# Editing a nanobody against carbonic anhydrase

The nanobody covers a patch of carbonic anhydrase where the end of a helix meets neighboring loops and strands, mixing charged side chains, hydrophobic ones and exposed backbone. Nothing here is measured: structures and effects on binding all come from computation.

Target sequence: MSHGKFATAINCIDGRCQVPVSAWMKEHFGIDYVDRITEPGPDKVLSGGSAENIESIKRKVMVSVNAHKSRVIAIAAHHDCAGNPVSMEDHWEQLRKCVVIVKSWKLPVKVVGLWVNEEWNVEVVDA

Starting nanobody: QVQLVESGGGLVQAGGSLRLSCAASGSTDDIFKYGWYRQAPGKQRDFLAVIRRSGRTDYADSVKGRFTISRDNAKNTAYLQMNSLKVEDTAVYYCAAKLVFEFEWSYWGQGTQVTVSS

Numbering is sequential along each chain, not by an antibody scheme. Edited residues always belong to the binder, and CDR1, CDR2 and CDR3 are its binding loops. Each round modifies the best design so far and is compared with it.

## Round 1: Lys98 to Gln, Phe103 to Ile

Problem: How does CDR3 fare with Lys98 to Gln and Phe103 to Ile?

Solution: Predicted affinity falls, and the starting design stays. Gln98 preserves the hydrogen bond to the backbone of target His28. However, Phe103 lay against target Trp24, Phe29 and Val124, whereas Ile103 reaches only Phe29. Binder Lys33 also loses its bonds to target Glu27, and binder Asp58 sits near that like charge. Both changes could contribute.

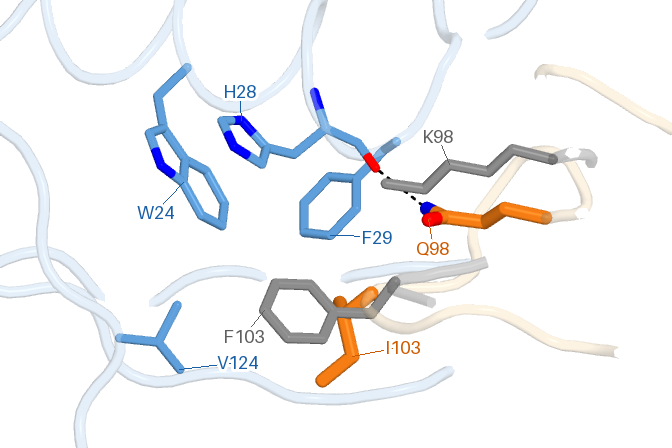
Phe103 to Ile and Lys98 to Gln, with old side chains gray, new ones orange, and target Trp24, His28, Phe29 and Val124 blue. Dashes in these pictures mark polar contacts in a single prediction; the text follows the consensus of the predictions, so the two can differ.

## Round 2: Arg56 to Gly, Lys98 to Leu

Problem: What follows from Arg56 to Gly in CDR2 and Lys98 to Leu in CDR3?

Solution: The pair is predicted to be very harmful and is dropped. Arg56 formed a salt bridge with target Glu27, and Lys98 bonded to the backbone of target His28. Neither new side chain can make such bonds, but the variant cannot be placed reliably on the target, so the cause is uncertain.

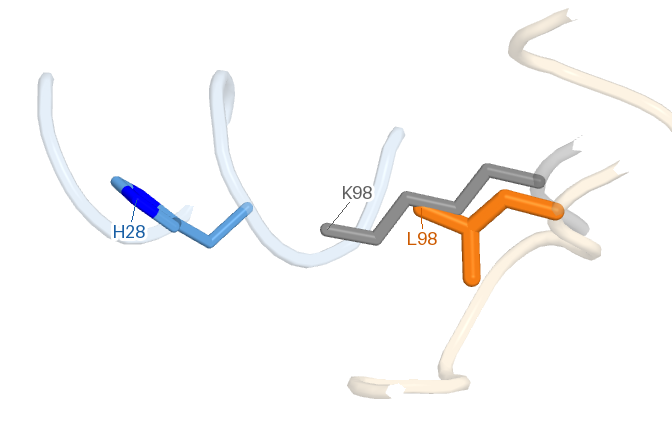
Lys98 to Leu, with target His28.

## Round 3: Phe101 to Tyr, Phe103 to Leu

Problem: What do Phe101 to Tyr and Phe103 to Leu do in CDR3?

Solution: Predicted affinity rises, and both edits are carried forward. Tyr101 retains the old ring's contacts with target Lys5, Ile31, Arg71 and Val72, and the backbone hydrogen bond to target Phe29. It adds a bond to the backbone of target Phe6, plausibly through its hydroxyl. Leu103 still meets target Trp24, Phe29 and Val124. Either edit could supply the gain.

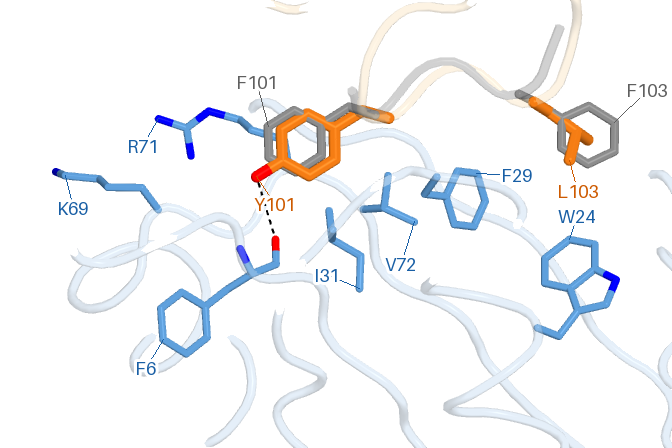
Phe101 to Tyr and Phe103 to Leu, with target Phe6, Trp24, Phe29, Ile31, Arg71 and Val72.

## Round 4: Lys33 to His, Val100 to Trp

Problem: What is the effect of Lys33 to His in CDR1 and Val100 to Trp in CDR3?

Solution: Predicted affinity falls sharply, so neither is kept. Trp100 extends valine's contacts with target Lys5 and Gly30 to Ile31 and Arg71, and bonds to the Gly30 backbone. But His33 gives up lysine's hold on target Glu27, and binder Arg52 and Arg56 lose their salt bridges to it too. Losing this charge pairing probably outweighs the added packing.

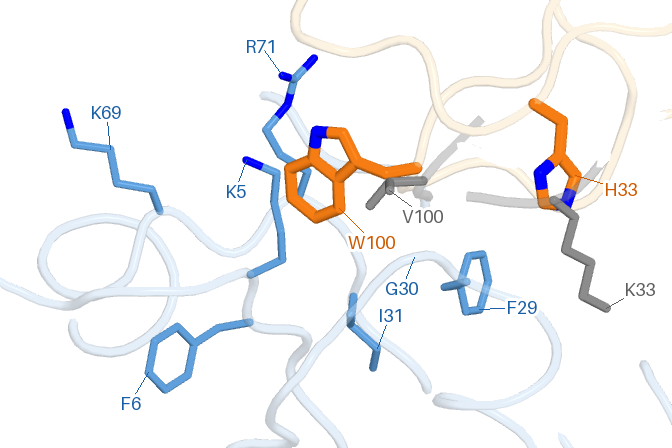
Val100 to Trp and Lys33 to His, with target Lys5, Gly30, Ile31 and Arg71.

## Round 5: Phe32 to Tyr, Val100 to Phe

Problem: How do Phe32 to Tyr in CDR1 and Val100 to Phe in CDR3 play out?

Solution: Together they are predicted to be helpful, and both join the best design so far. Tyr32 still rests on target Phe29 and Gly30, and now also touches target Glu27 and hydrogen-bonds to its backbone. Phe100 covers target Lys5 and Gly30 as valine did, perhaps more fully. The gain comes although binder Lys33 and Tyr101 lose their bonds to the backbones of target Glu27 and Phe6, respectively.

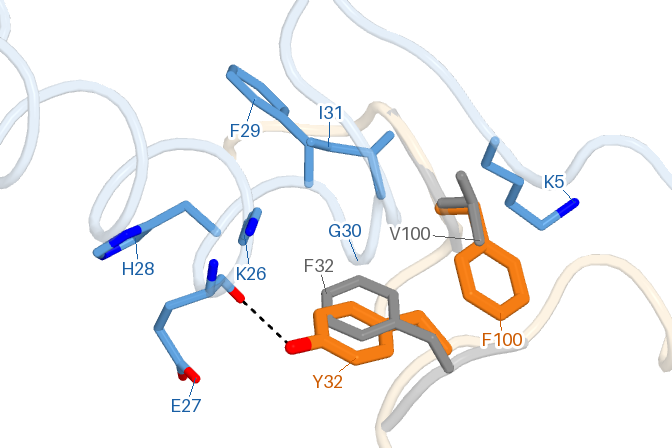
Phe32 to Tyr and Val100 to Phe, with target Lys5, Glu27, Phe29 and Gly30.

## Round 6: Phe100 to Pro, Leu103 to Phe

Problem: How does CDR3 respond to Phe100 to Pro and Leu103 to Phe?

Solution: A large fall in predicted affinity rules the pair out. Phe103 keeps leucine's partners and adds target Ala127. Pro100 still touches target Lys5 but leaves Gly30. Proline also restricts the backbone, which may strain the loop.

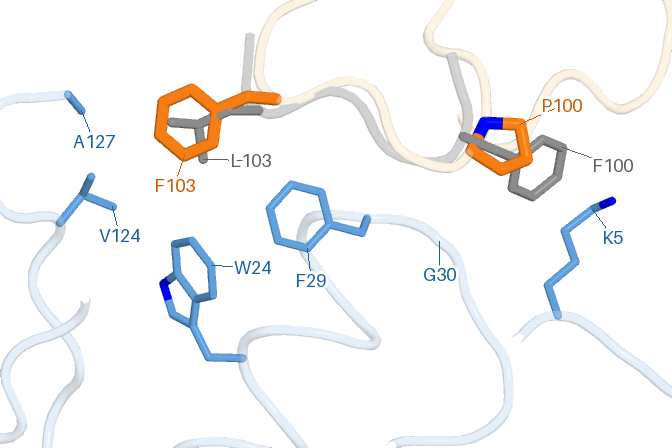
Leu103 to Phe and Phe100 to Pro, with target Lys5, Trp24, Phe29, Gly30, Val124 and Ala127.

## Round 7: Lys98 to Tyr, Leu103 to Phe

Problem: What happens when CDR3 takes Lys98 to Tyr and Leu103 to Phe?

Solution: The edits are predicted to be harmful and are set aside. Tyr98 maintains the bond to the backbone of target His28, without lysine's charge. Phe103 stays on target Phe29 but trades Trp24 and Val124 for Val112. That shift may matter, though phenylalanine does reach the original patch in other designs.

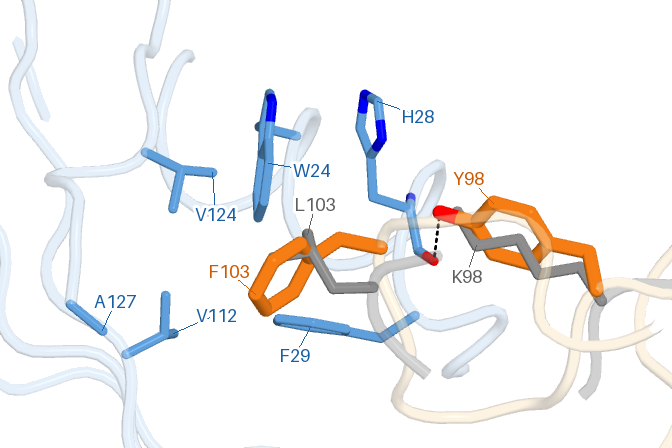
Leu103 to Phe and Lys98 to Tyr, with target Trp24, His28, Phe29, Val112 and Val124.

## Round 8: Tyr32 to Leu, Glu102 to Asp

Problem: What comes of Tyr32 to Leu in CDR1 and Glu102 to Asp in CDR3?

Solution: Predicted affinity falls steeply, and both are discarded. Asp102 keeps the salt bridge to target Lys110. Leu32 touches only target Gly30, abandoning Glu27 and Phe29, and binder Lys33 loses its bridge to Glu27. The missing tyrosine looks the likelier cause.

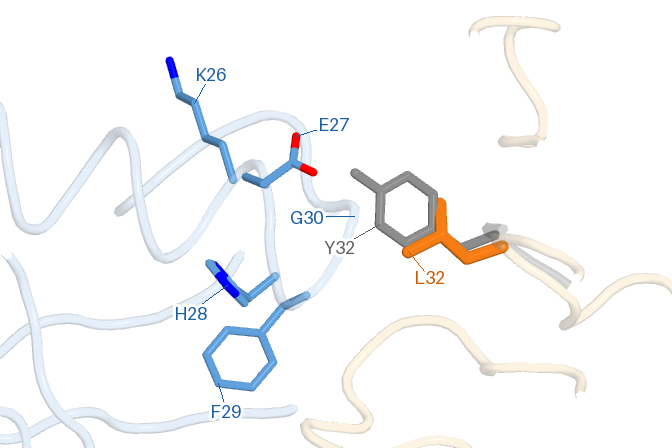
Tyr32 to Leu, with target Glu27, Phe29 and Gly30.

## Round 9: Phe100 to Asn, Leu103 to Ile

Problem: Where do Phe100 to Asn and Leu103 to Ile leave CDR3?

Solution: This combination is predicted to be very harmful and is not retained. Asn100 stays against target Lys5 and swaps packing on Gly30 for a hydrogen bond to its backbone. Ile103 meets target Phe29 and Val112, missing Trp24 and Val124 as in round 1. Branching closer to the backbone than leucine, it may fit this patch poorly.

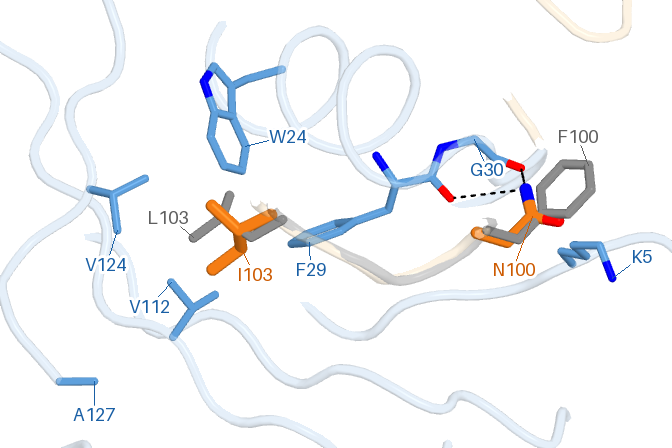
Leu103 to Ile and Phe100 to Asn, with target Lys5, Trp24, Phe29, Gly30, Val112 and Val124.

## Round 10: Arg56 to Ile, Leu103 to Tyr

Problem: What results from Arg56 to Ile in CDR2 and Leu103 to Tyr in CDR3?

Solution: Predicted affinity falls, and the best design so far stands. Ile56 forfeits the salt bridge to target Glu27 and finds no lasting partner. Tyr103 holds target Trp24 and Val124 but loses Phe29. Either loss could explain the result.

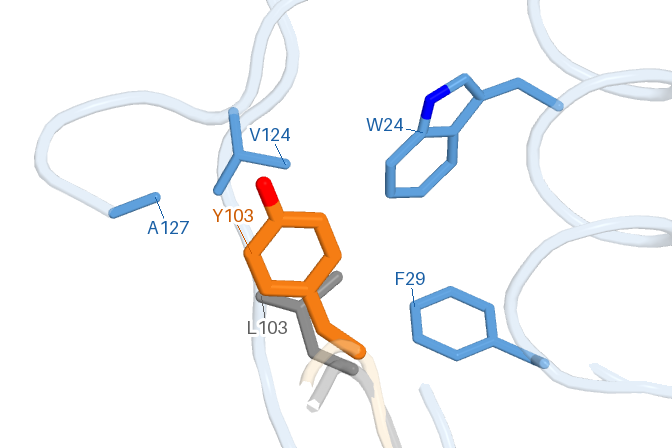
Leu103 to Tyr, with target Trp24, Phe29 and Val124.

## Round 11: Arg53 to Thr, Leu103 to Arg

Problem: How does the binder fare with Arg53 to Thr in CDR2 and Leu103 to Arg in CDR3?

Solution: The pair is predicted to be strongly harmful and is dropped. Arg53, originally bonded to target Gly30 and Asp32, by now sits near the like charge of target Lys5, so removing it might seem useful. Arg103, though, puts a charge where leucine met hydrophobic target Trp24, Phe29 and Val124. That mismatch is plausible, but no dependable bound structure emerges to confirm it.

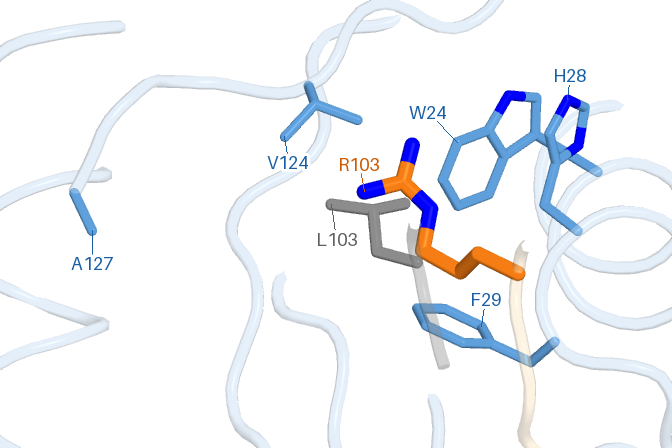
Leu103 to Arg, with target Trp24, Phe29 and Val124.

## Round 12: Phe100 to Leu, Tyr101 to His

Problem: What do the adjacent CDR3 edits Phe100 to Leu and Tyr101 to His do?

Solution: Predicted affinity falls a long way, and neither survives. Leu100 retains only target Gly30. His101 keeps the backbone bond to target Phe29 and touches Arg71 and Val72, but loses Ile31. Both smaller residues leave target Lys5, suggesting that covering its long side chain matters.

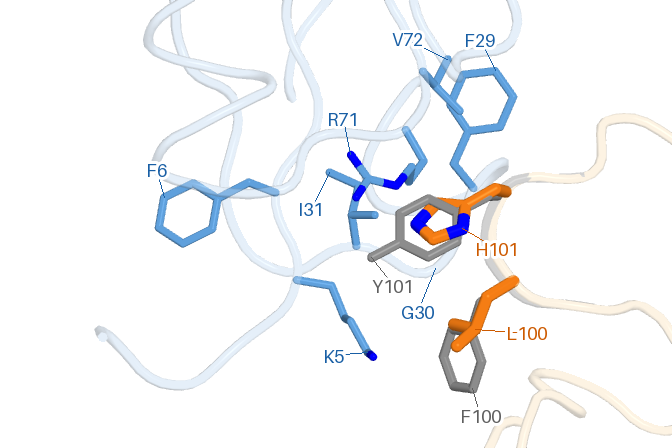
Tyr101 to His and Phe100 to Leu, with target Lys5, Phe29, Gly30, Ile31, Arg71 and Val72.

## Round 13: Tyr32 to Asn, Phe100 to Tyr

Problem: What is the outcome of Tyr32 to Asn in CDR1 and Phe100 to Tyr in CDR3?

Solution: The edits are predicted to be very harmful and are rejected. Tyr100 preserves the contacts with target Lys5 and Gly30. Asn32 only grazes Gly30, losing target Glu27 and Phe29. As in round 8, position 32 seems to need a ring's reach.

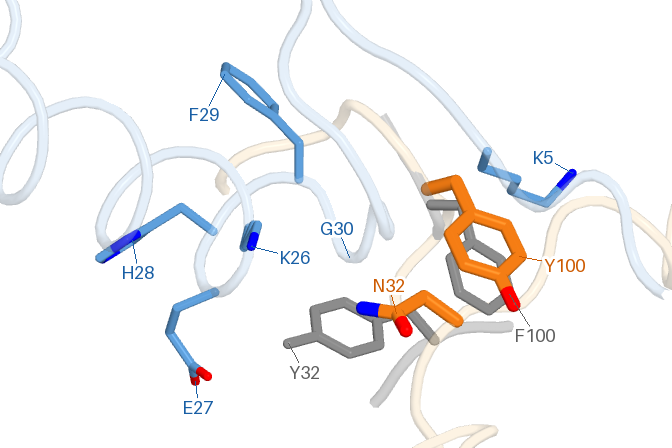
Tyr32 to Asn and Phe100 to Tyr, with target Lys5, Glu27, Phe29 and Gly30.

## Round 14: Arg52 to His, Leu103 to Phe

Problem: What follows from Arg52 to His in CDR2 and Leu103 to Phe in CDR3?

Solution: Predicted affinity falls sharply, so both are left behind. Phe103 keeps leucine's partners, while mostly neutral His52 replaces the salt bridge to target Glu27 with a hydrogen bond. The lost charge is the likelier cause. Binder Tyr101 regains its bond to target Phe6, as in several other losing designs, so that bond is a poor guide.

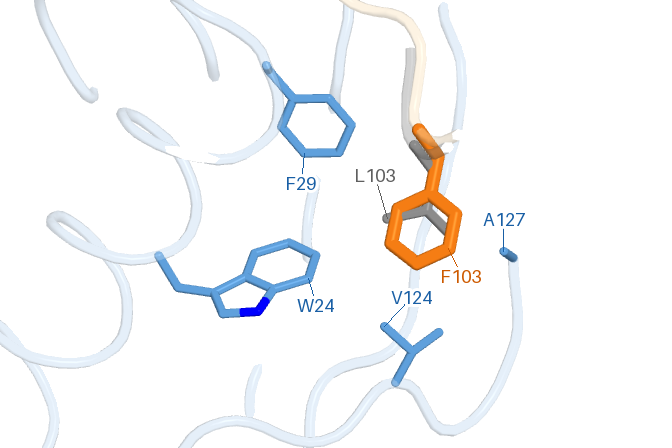
Leu103 to Phe, with target Trp24, Phe29 and Val124.

## Round 15: Arg56 to Asp, Phe100 to Leu

Problem: How do Arg56 to Asp in CDR2 and Phe100 to Leu in CDR3 perform?

Solution: They are predicted to be harmful and are not adopted. Asp56 cannot pair with acidic target Glu27 and makes no stable contact. Leu100 again keeps target Gly30 but loses Lys5. Round 12 shares Leu100 and fares worse, hinting that His101 costs more than Asp56.

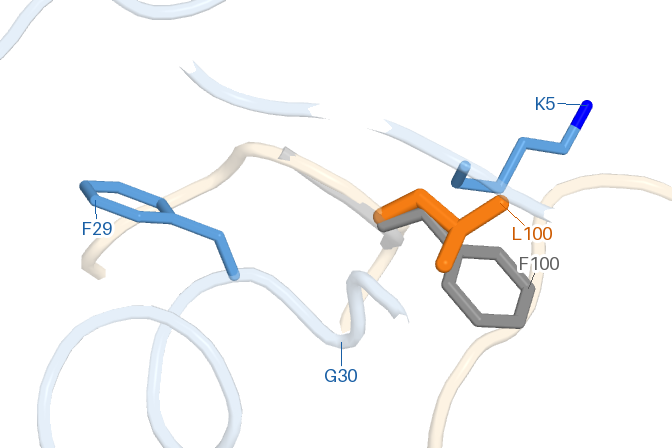
Phe100 to Leu, with target Lys5, Phe29 and Gly30.

## Round 16: Phe100 to Val, Tyr101 to Gly

Problem: How does CDR3 fare with Phe100 to Val and Tyr101 to Gly?

Solution: Predicted affinity falls heavily, and both are dropped. Val100 keeps target Lys5 and Gly30 and adds Arg71. Gly101 retains only the backbone bond to target Phe29, losing all the ring's packing, which is the likely cost. New bonds from binder Asp30 to target Arg71 and binder Arg53 to target Gly30 do not compensate.

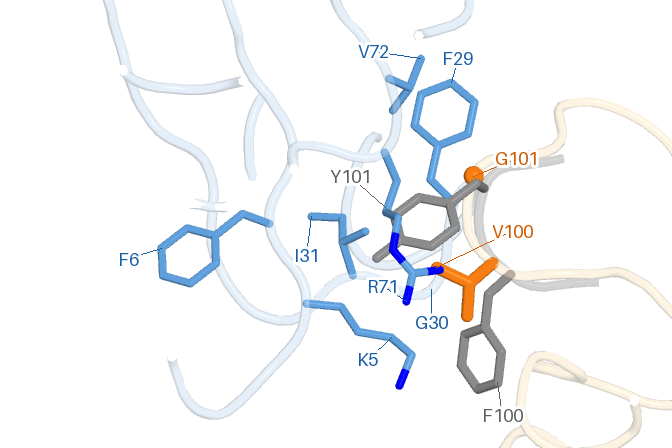
Tyr101 to Gly and Phe100 to Val, with target Lys5, Phe29, Gly30, Ile31, Arg71 and Val72.

## What this target wants

The best design overall comes from round 5 and carries Phe32 to Tyr, Val100 to Phe, Phe101 to Tyr and Phe103 to Leu. Its predicted affinity is far above the start's, with moderate confidence in the modelled interface.

Final nanobody: QVQLVESGGGLVQAGGSLRLSCAASGSTDDIYKYGWYRQAPGKQRDFLAVIRRSGRTDYADSVKGRFTISRDNAKNTAYLQMNSLKVEDTAVYYCAAKLFYELEWSYWGQGTQVTVSS

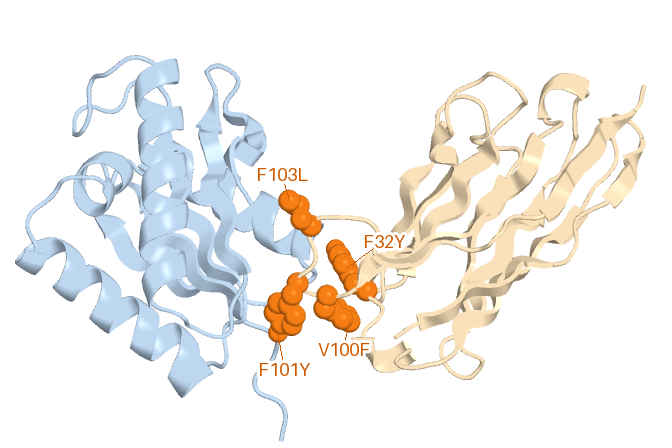
The final complex, with the target pale blue, the binder pale orange, and side chains that differ from the start as orange spheres.

Because edits come in pairs, individual preferences are inferred. The predictions favor aromatic rings at three binder positions: Tyr32 against target Glu27, Phe29 and Gly30; Phe100 over target Lys5 and Gly30; and Tyr101 against target Lys5, Ile31, Arg71 and Val72. Position 103 suits a hydrophobic side chain, such as leucine, that reaches target Trp24, Phe29 and Val124 together.

They also favor keeping positive binder Lys33, Arg52 and Arg56 around target Glu27, with Lys98 bonded to the backbone of target His28 and an acid at 102 facing target Lys110. They disfavor smaller side chains at 32 and 101, proline or asparagine at 100, isoleucine or a charge at 103, and extra packing gained at the expense of the salt bridges to target Glu27.